# Mutations in a minibinder against a Roadblock/LAMTOR2 protein

The target is a Roadblock/LAMTOR2 domain-containing protein from Chloroflexota.

Target sequence: MAQEYRSESLERTLKTLHIAAEGVKASVIVNVDGLLVAAFPPGNEENPHQNPTSSPQVAAMSATLIGLAERTLARLAQGEMQRLLIEGEEGVMIVYPAGRASLAVLAEKNARISHVLYATKRAAAEVMEILGS

Starting binder sequence: SSRWEQIREDEKIQEKYLPKLKEAKGLSDEGLKEKAEELLKEVKEDLENGVDPIVIFFKIVELLTIFETAEDKGVNMDEQEKEMMELKKELDAQ

A model of the two together, with the target as the first chain:
Amino acid sequence: MAQEYRSESLERTLKTLHIAAEGVKASVIVNVDGLLVAAFPPGNEENPHQNPTSSPQVAAMSATLIGLAERTLARLAQGEMQRLLIEGEEGVMIVYPAGRASLAVLAEKNARISHVLYATKRAAAEVMEILGS
Amino acid sequence: SSRWEQIREDEKIQEKYLPKLKEAKGLSDEGLKEKAEELLKEVKEDLENGVDPIVIFFKIVELLTIFETAEDKGVNMDEQEKEMMELKKELDAQ
Repeated sequence: MAQEYRSESLERTLKTLHIAAEGVKASVIVNVDGLLVAAFPPGNEENPHQNPTSSPQVAAMSATLIGLAERTLARLAQGEMQRLLIEGEEGVMIVYPAGRASLAVLAEKNARISHVLYATKRAAAEVMEILGS
Repeated sequence: SSRWEQIREDEKIQEKYLPKLKEAKGLSDEGLKEKAEELLKEVKEDLENGVDPIVIFFKIVELLTIFETAEDKGVNMDEQEKEMMELKKELDAQ
């Protein structure tokens, strides 16, 4: 009951993120254990390429990257991770912490990154409120 | 200029708009509708005047915040949402 309601709110948050920022291809919310909490568009086994970030394997890899980034900053005494940005040839992955979860967004290479960063930061704050962090 | 310099330049502009998002979440039912209609008018004027897309974008995000707040409170904003989506399409076409 309560978990079902929160899942709907998280999906709405992700949908709003996609509306706000032109060029967002996919988004996922991953918890500290590397489990997929929500994704947009929803992935399924029949069409795994439609949302490459929604696969359990990609979610686990994202959690590992986030954890490594956090540990690196801590070891270097540079404080907590504010965001992670990974620029590839075909797109950009942006991660914002959201309390005990993280929000990861995949954007087109030509997206205006400031729009994606701002929209993702806003969405992460909503995720924190929804999950009670 | 580097991608990071562009991000920082846009972040300077965004500081002007961050307080408005918190303000929107605290509006009354009537205040939400009034603010949404005001913002829609501003976005339309900004598009016509060729205002920098980052400024229009922040107003669209404020509108989205208002619509989510309205939904949580059961306030109907369907007409305003439809208008915003039309203006958003125009912005994205730039």

All structures and binding effects described here are computed predictions rather than measurements.

## Mutant 1: F57A and E71D

The starting binder is the first reference. In its helix 3, Phe57 rests against target His115 and Tyr118, and Glu71 forms a salt bridge with target Arg12. F57A and E71D shorten both side chains.

The mutant is disfavored by the calculation and is set aside. It cannot be placed reliably on the target, so its contacts are unknown. Loss of the aromatic ring is a plausible cause, although the shorter acid may contribute.

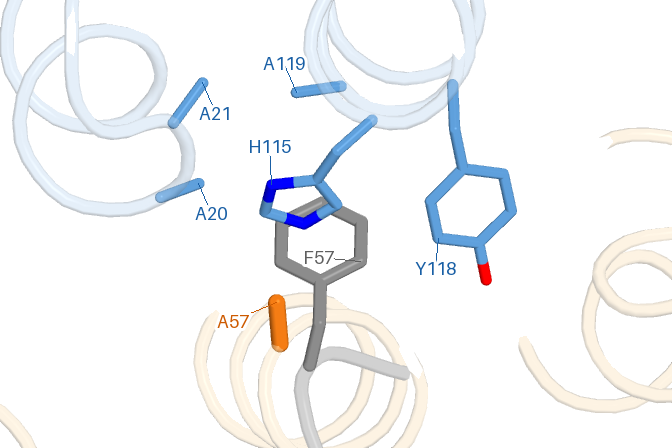
F57A near target Ala20, His115 and Tyr118, with the old side chain gray, the new one orange and target residues blue. The close-ups each come from a single predicted structure, whose polar contacts are dashed; only those that persist from model to model count as bonds in the text.

## Mutant 2: D10P and E68R

Binder Asp10, in helix 1, pairs with target Arg112 and hydrogen-bonds to Ser114. Binder Glu68, in helix 3, bonds to target Thr16 and Arg122 but lies near the like-charged Glu126. They become proline and arginine.

Predicted binding is essentially unchanged, and the reference stays. Pro10 contacts target Ser114 and Tyr118, while Arg68 pairs with target Glu126 but approaches Arg12. The charge reversal may simply trade one repulsion for another.

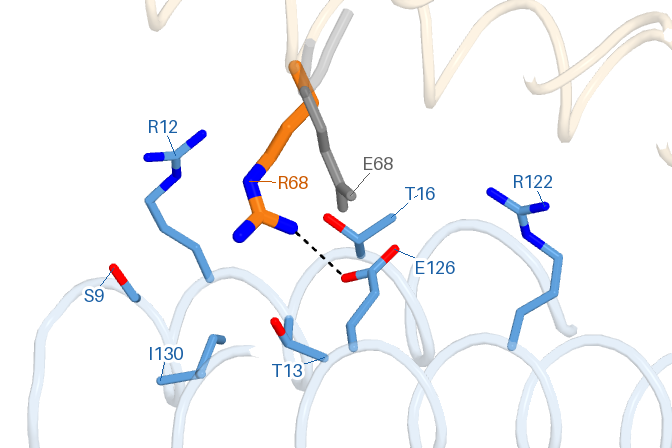
E68R among target Arg12, Thr16, Arg122 and Glu126.

## Mutant 3: F58L and E68N

F58L replaces a helix 3 ring that lies against target Tyr118. E68N removes the binder's charge near target Thr16, Arg122 and Glu126.

Predicted affinity is much higher, and this mutant becomes the reference. Leu58 still meets Tyr118, while Asn68 hydrogen-bonds to Thr16 and, through a backbone interaction, to target Arg12. Binder Pro53 and Val61 gain contact with target Arg112 and Arg122, respectively. The amide probably preserves hydrogen bonding without repulsion, and leucine may fit more easily, but their shares cannot be separated.

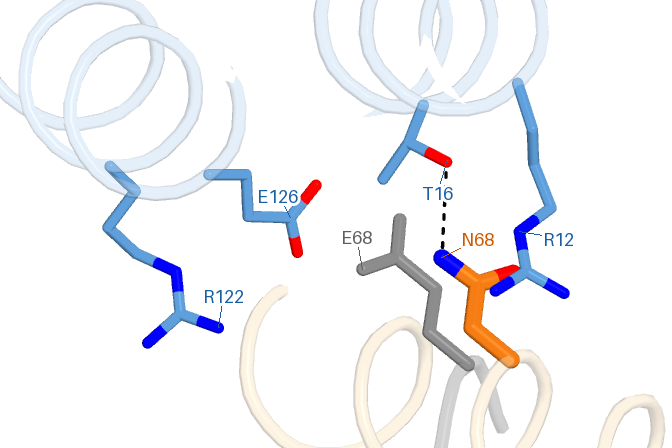
E68N with target Arg12, Thr16, Arg122 and Glu126.

## Mutant 4: L18D and K22E

These mutations put two acids into helix 1, where Leu18 touches target Tyr118 and Lys22 has no persistent partner.

The pair is predicted to stabilize the complex and is carried into the reference. Asp18 hydrogen-bonds to Tyr118 and forms a salt bridge with target Arg122, which binder Glu22 just reaches. Better charge matching around that arginine seems to outweigh losses elsewhere, including the contact of binder Ile7 with target Leu117.

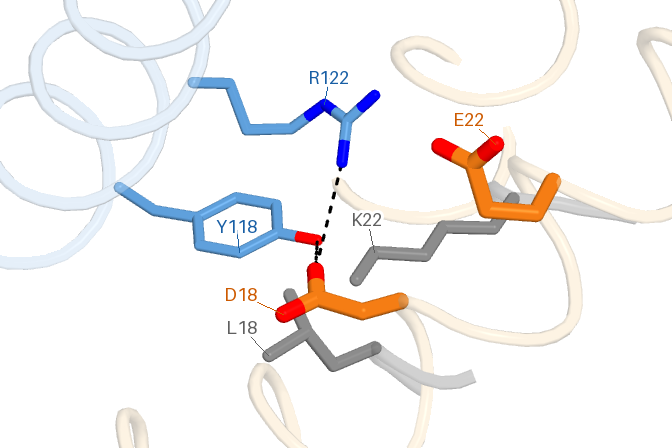
L18D and K22E beside target Tyr118 and Arg122.

## Mutant 5: L58Y and M84V

Binder Leu58, against target Tyr118, becomes tyrosine. Met84 in helix 4, which only grazes target Ile19, becomes valine.

Predicted binding is greatly reduced, and neither mutation is kept. Tyr58 still contacts Tyr118, while Val84 has no lasting target contact. These small differences do not explain so large an effect. The ring may fit poorly, or the β-branched valine may weaken its helix.

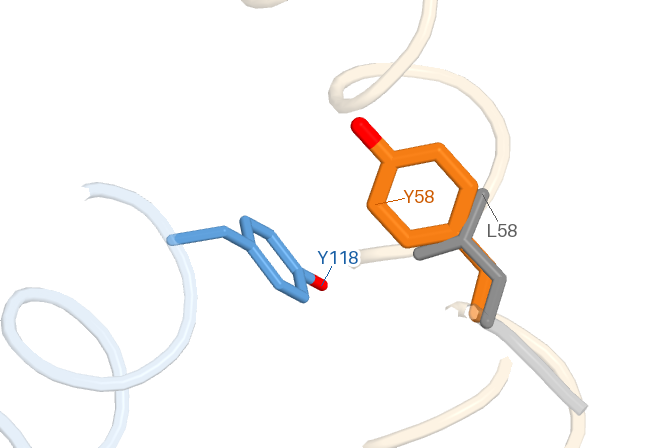
L58Y next to target Tyr118.

## Mutant 6: E71K and L91F

E71K reverses the binder charge that pairs with target Arg12. L91F enlarges a helix 4 residue that brushes target Arg112.

The calculation favors this mutant, making it the new reference. Lys71 has only marginal contact with Arg12, as does Phe91 with target His115. The contacts offer no clear explanation, but the modelled salt bridge at position 71 is evidently dispensable in this combination.

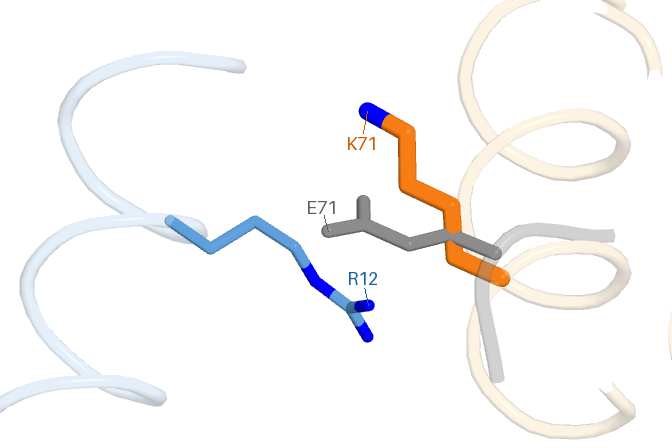
E71K beside target Arg12.

## Mutant 7: E11Q and N68L

Binder Glu11, in helix 1, forms a salt bridge with target Arg83, and binder Asn68 hydrogen-bonds to target Thr16. The mutations make the first neutral and the second nonpolar.

Predicted affinity is much lower, so the reference stands. Gln11 merely skims target Leu117. Leu68 lies against target Arg12 and Thr16, but its side chain cannot hydrogen-bond. The loss of either polar interaction, or both, could be responsible.

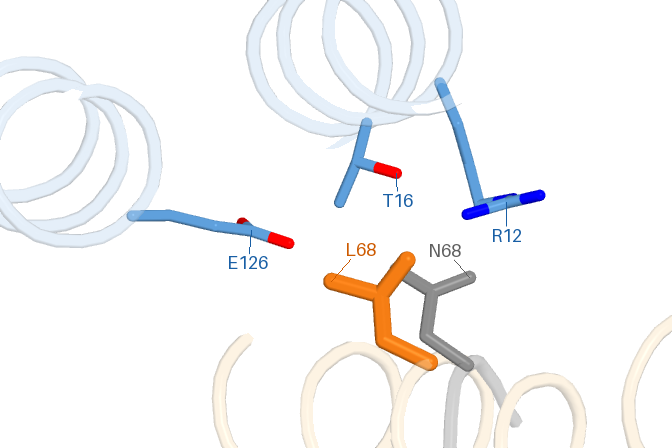
N68L with target Arg12, Thr16 and Glu126.

## Mutant 8: L58F and E90K

L58F restores the starting ring beside target Tyr118. E90K reverses a helix 4 charge that has no regular target partner.

The combination is predicted to destabilize the complex and is dropped. Phe58 touches Tyr118, and Lys90 remains unengaged. Binder Gln14 loses its hydrogen bond to the backbone of target Ser114, and binder Asp18 its salt bridge with target Arg122. The larger ring may disturb the seating of helix 1, though an effect of Lys90 is not excluded.

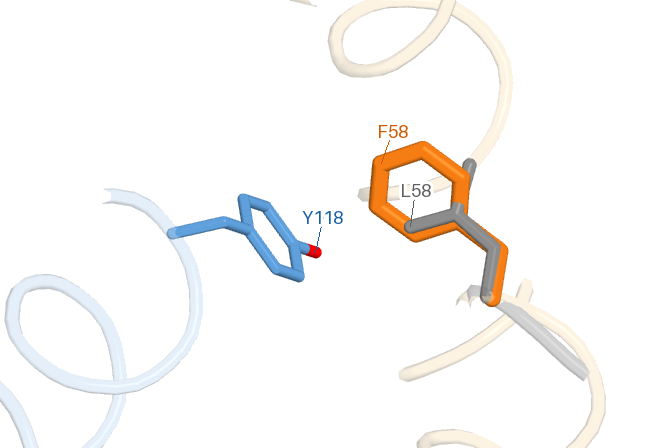
L58F next to target Tyr118.

## Mutant 9: R3Y and F57T

Binder Arg3, early in helix 1, pairs with target Glu87, while binder Phe57 spans target Ala20, His115 and Tyr118. They become tyrosine and threonine.

Predicted binding is reduced, and the reference is retained. Tyr3 rests on target Ile113, without the salt bridge. Thr57 hydrogen-bonds to His115 but reaches neither Ala20 nor Tyr118. The new interactions apparently do not repay the lost charge pair and aromatic surface.

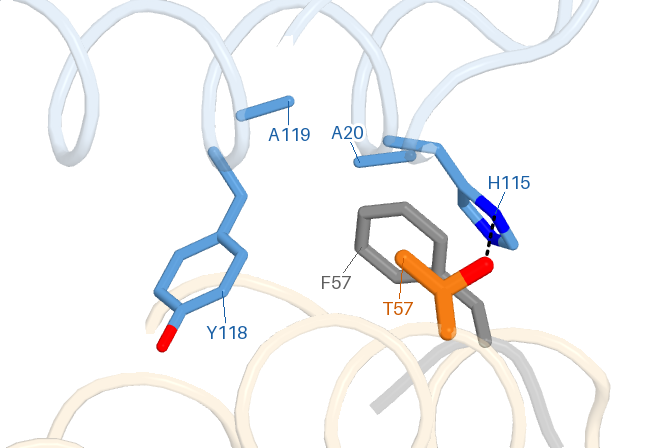
F57T among target Ala20, His115, Tyr118 and Ala119.

## Mutant 10: D18M and E22Q

In the current reference, binder Asp18 and Glu22 both form salt bridges with target Arg122, and Asp18 also hydrogen-bonds to target Tyr118. The mutations neutralize both acids.

The mutant has lower predicted affinity and is not adopted. Met18 lies against Tyr118, and Gln22 finds no stable partner. Binder Val61 and Thr65 pick up contacts with Arg122, seemingly too little to compensate. Together with mutant 4, this suggests that negative charge suits the patch.

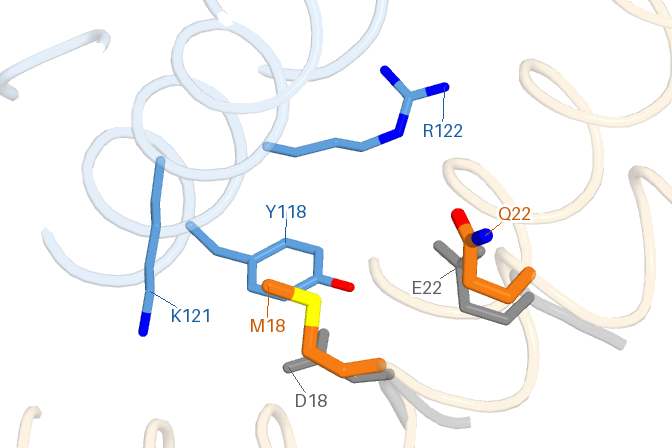
D18M and E22Q near target Tyr118, Lys121 and Arg122.

## Mutant 11: Q14F and F57N

Binder Gln14, in helix 1, hydrogen-bonds to the backbone of target Ser114 and touches Tyr118. Q14F adds a ring there, while F57N removes the one covering target Ala20, His115 and Tyr118.

The exchange is disfavored by the calculation and discarded. Phe14 contacts Ser114, His115 and Tyr118, and Asn57 bonds to the Ala20 backbone. However, the Ser114 hydrogen bond is gone, and binder Leu21 and Glu22 lose their respective interactions with target Tyr118 and Arg122. A ring on helix 1 does not appear to substitute for one on helix 3.

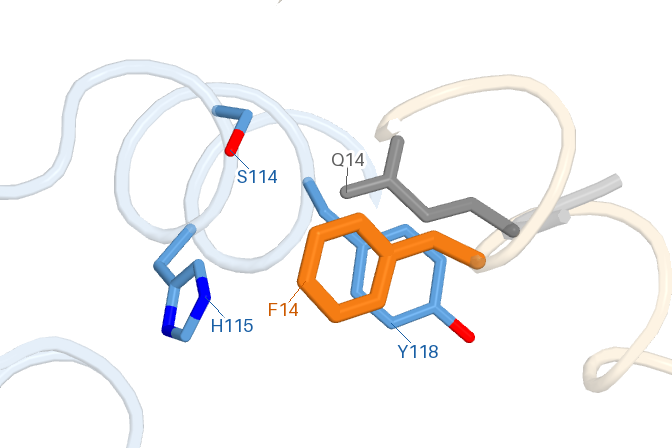
Q14F with target Ser114, His115 and Tyr118.

## Mutant 12: D72T and D92G

Binder Asp72, in helix 3, pairs with target Arg12, and binder Asp92, in helix 4, sits against target Glu22. They become threonine and glycine.

Predicted affinity is lower, leaving the reference in place. Thr72 disengages, and Gly92 scarcely reaches target Glu22. Binder Lys88 now pairs with that glutamate, while binder Met85 leaves target Ile19. The missing Arg12 salt bridge and glycine's low helix propensity are both plausible causes.

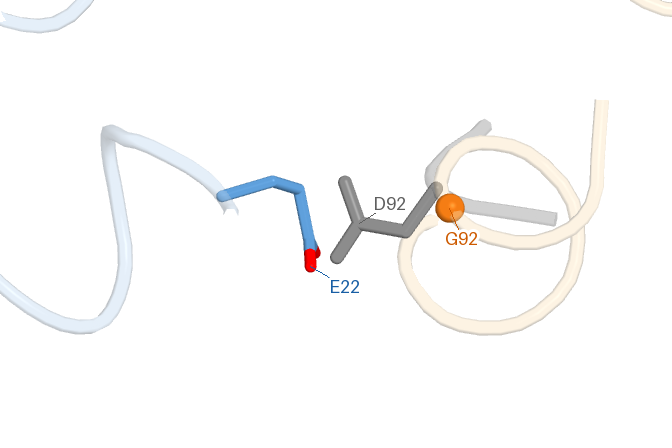
D92G beside target Glu22.

## Mutant 13: L58M and K88M

Methionine replaces both binder Leu58, which contacts target Tyr118, and Lys88 in helix 4, which hydrogen-bonds to the backbone of target Ile19 and lies against Ala20.

The calculation strongly disfavors the pair, and it is not kept. No reliable bound arrangement emerges, so any explanation is tentative. Methionine cannot donate lysine's hydrogen bond, and at position 58 it is longer and more flexible than leucine.

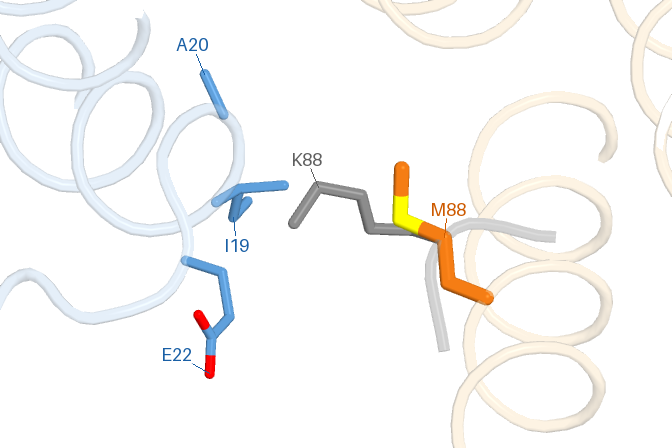
K88M near target Ile19, Ala20 and Glu22, with the mutant superimposed on the reference pose.

## Mutant 14: D10P and F57Y

D10P removes the binder side chain that hydrogen-bonds to target Ser114. F57Y adds a hydroxyl to the ring touching target Ala20, His115 and Tyr118.

Predicted binding is sharply reduced, and the reference holds. Pro10 meets target Leu117 and Tyr118, while Tyr57 bonds to the His115 backbone but leaves Ala20. Binder Gln14 and Leu21 both lose Tyr118, suggesting that helix 1 shifts. Proline can distort helices, yet D10P is tolerated in mutant 2, so the tyrosine or the different background probably matters.

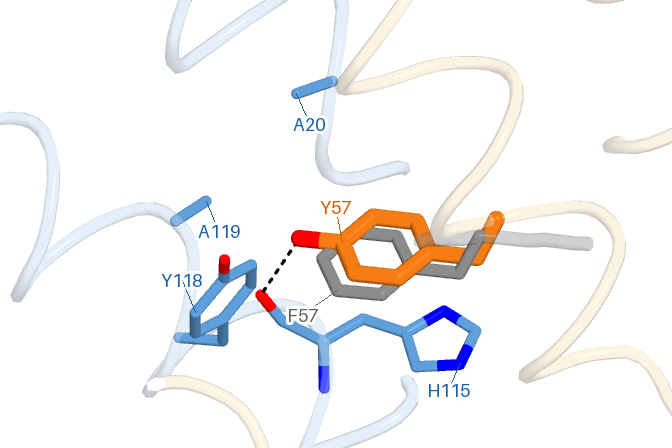
F57Y among target Ala20, His115, Tyr118 and Ala119.

## Mutant 15: D52E and E62Q

D52E lengthens an acid in a binder loop, and E62Q neutralizes one in helix 3. Neither original residue contacts the target consistently.

Predicted binding is effectively unchanged, so the reference remains. The new side chains are also unengaged, which likely explains why these conservative mutations are tolerated.

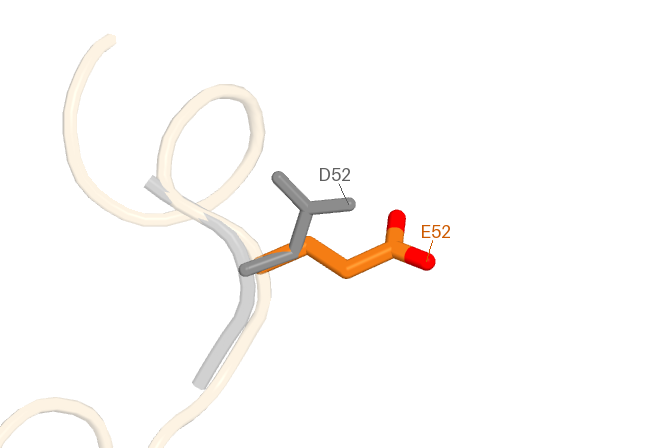
D52E, with no target residue close enough to be drawn.

## Mutant 16: F91W and D92N

In helix 4, Phe91 lightly touches target His115, and Asp92 adjoins target Glu22. The mutations enlarge the ring and turn the acid into an amide.

Predicted affinity is about the same, and the reference is kept. Trp91 remains peripheral, while Asn92 hydrogen-bonds to target Glu22. Binder Lys88 gains a salbridge with that glutamate but leaves target Ala20, and binder Met85 leaves target Ile19. The gains and losses may cancel.

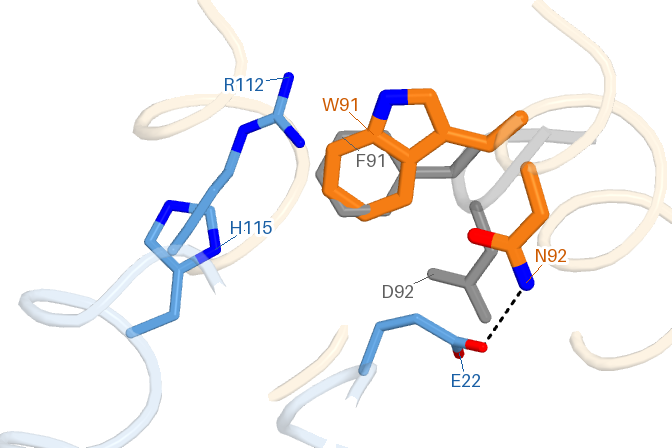
D92N and F91W with target Glu22, Arg112 and His115.

## Mutant 17: D10G and F91W

Binder Asp10, hydrogen-bonded to target Ser114, becomes glycine. Binder Phe91, at the edge of target His115, becomes tryptophan.

These mutations are predicted to destabilize the complex and are not retained. Gly10 only grazes target Ser114 and Tyr118, and Trp91 has no persistent partner. Binder Gln14, Leu21 and Glu22 also lose interactions. Since F91W is tolerated in mutant 16, glycine is the likelier cause, perhaps by loosening helix 1.

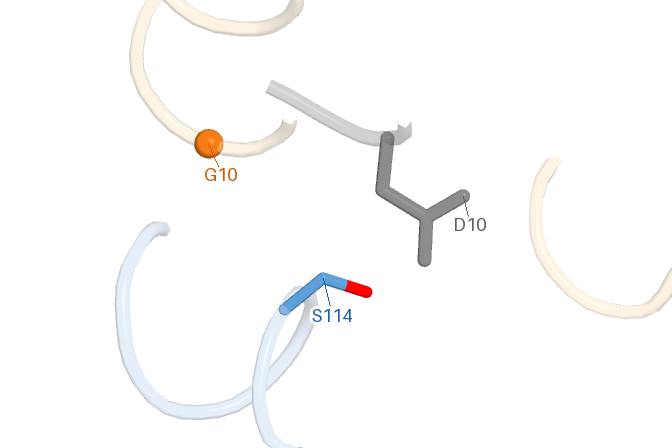
D10G beside target Ser114, with the reference binder superimposed on the mutant pose.

## The final design: L18D, K22E, F58L, E68N, E71K and L91F

The best design is mutant 6, which also carries the mutations of mutants 3 and 4. Its predicted affinity is much higher than that of the starting binder, and its interface is modelled with confidence.

Final binder sequence: SSRWEQIREDEKIQEKYDPKLEEAKGLSDEGLKEKAEELLKEVKEDLENGVDPIVIFLKIVELLTIFNTAKDKGVNMDEQEKEMMELKKEFDAQ

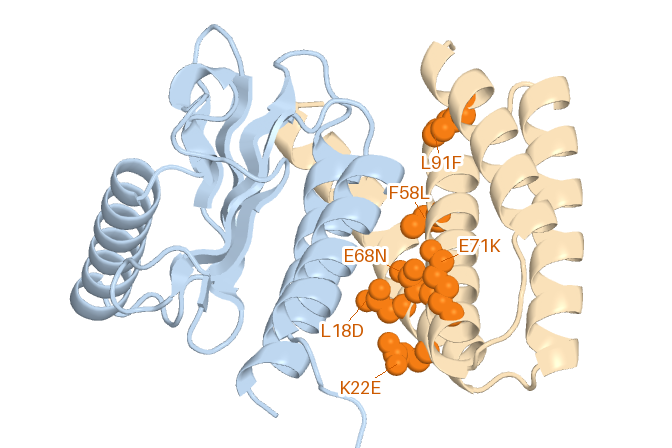
The final complex, with the target pale blue, the binder pale orange and side chains that differ from the start shown as orange spheres.

## What the predictions favor against this target

Because mutations come in pairs, preferences at single positions are inferences. The modelled interface centers on target Tyr118, surrounded by binder Gln14, Asp18, Leu21, Phe57 and Leu58. The predictions favor phenylalanine at 57, where it also covers target Ala20 and His115, and compact, branched leucine at 58. Every mutant that puts alanine, threonine, asparagine or tyrosine at 57, or replaces Leu58 with a ring or methionine, is disfavored.

Around this center, the calculation prefers acids at binder positions 18 and 22, facing target Arg122, and a small neutral amide at 68 to bond with target Thr16. It also favors keeping binder Asp10 and Gln14 against target Ser114, and binder Lys88 against target Ile19 and Ala20. The salt bridges from binder Arg3, Glu11 and Asp72 to target Glu87, Arg83 and Arg12, respectively, appear worth preserving. Binder Ile7, Leu64 and Met85 supply nonpolar contacts but are untested, while Lys71 and Phe91 are favored together for no evident structural reason.

The predictions argue against glycine in the contacting helices and against exchanging well-paired polar groups for nonpolar bulk.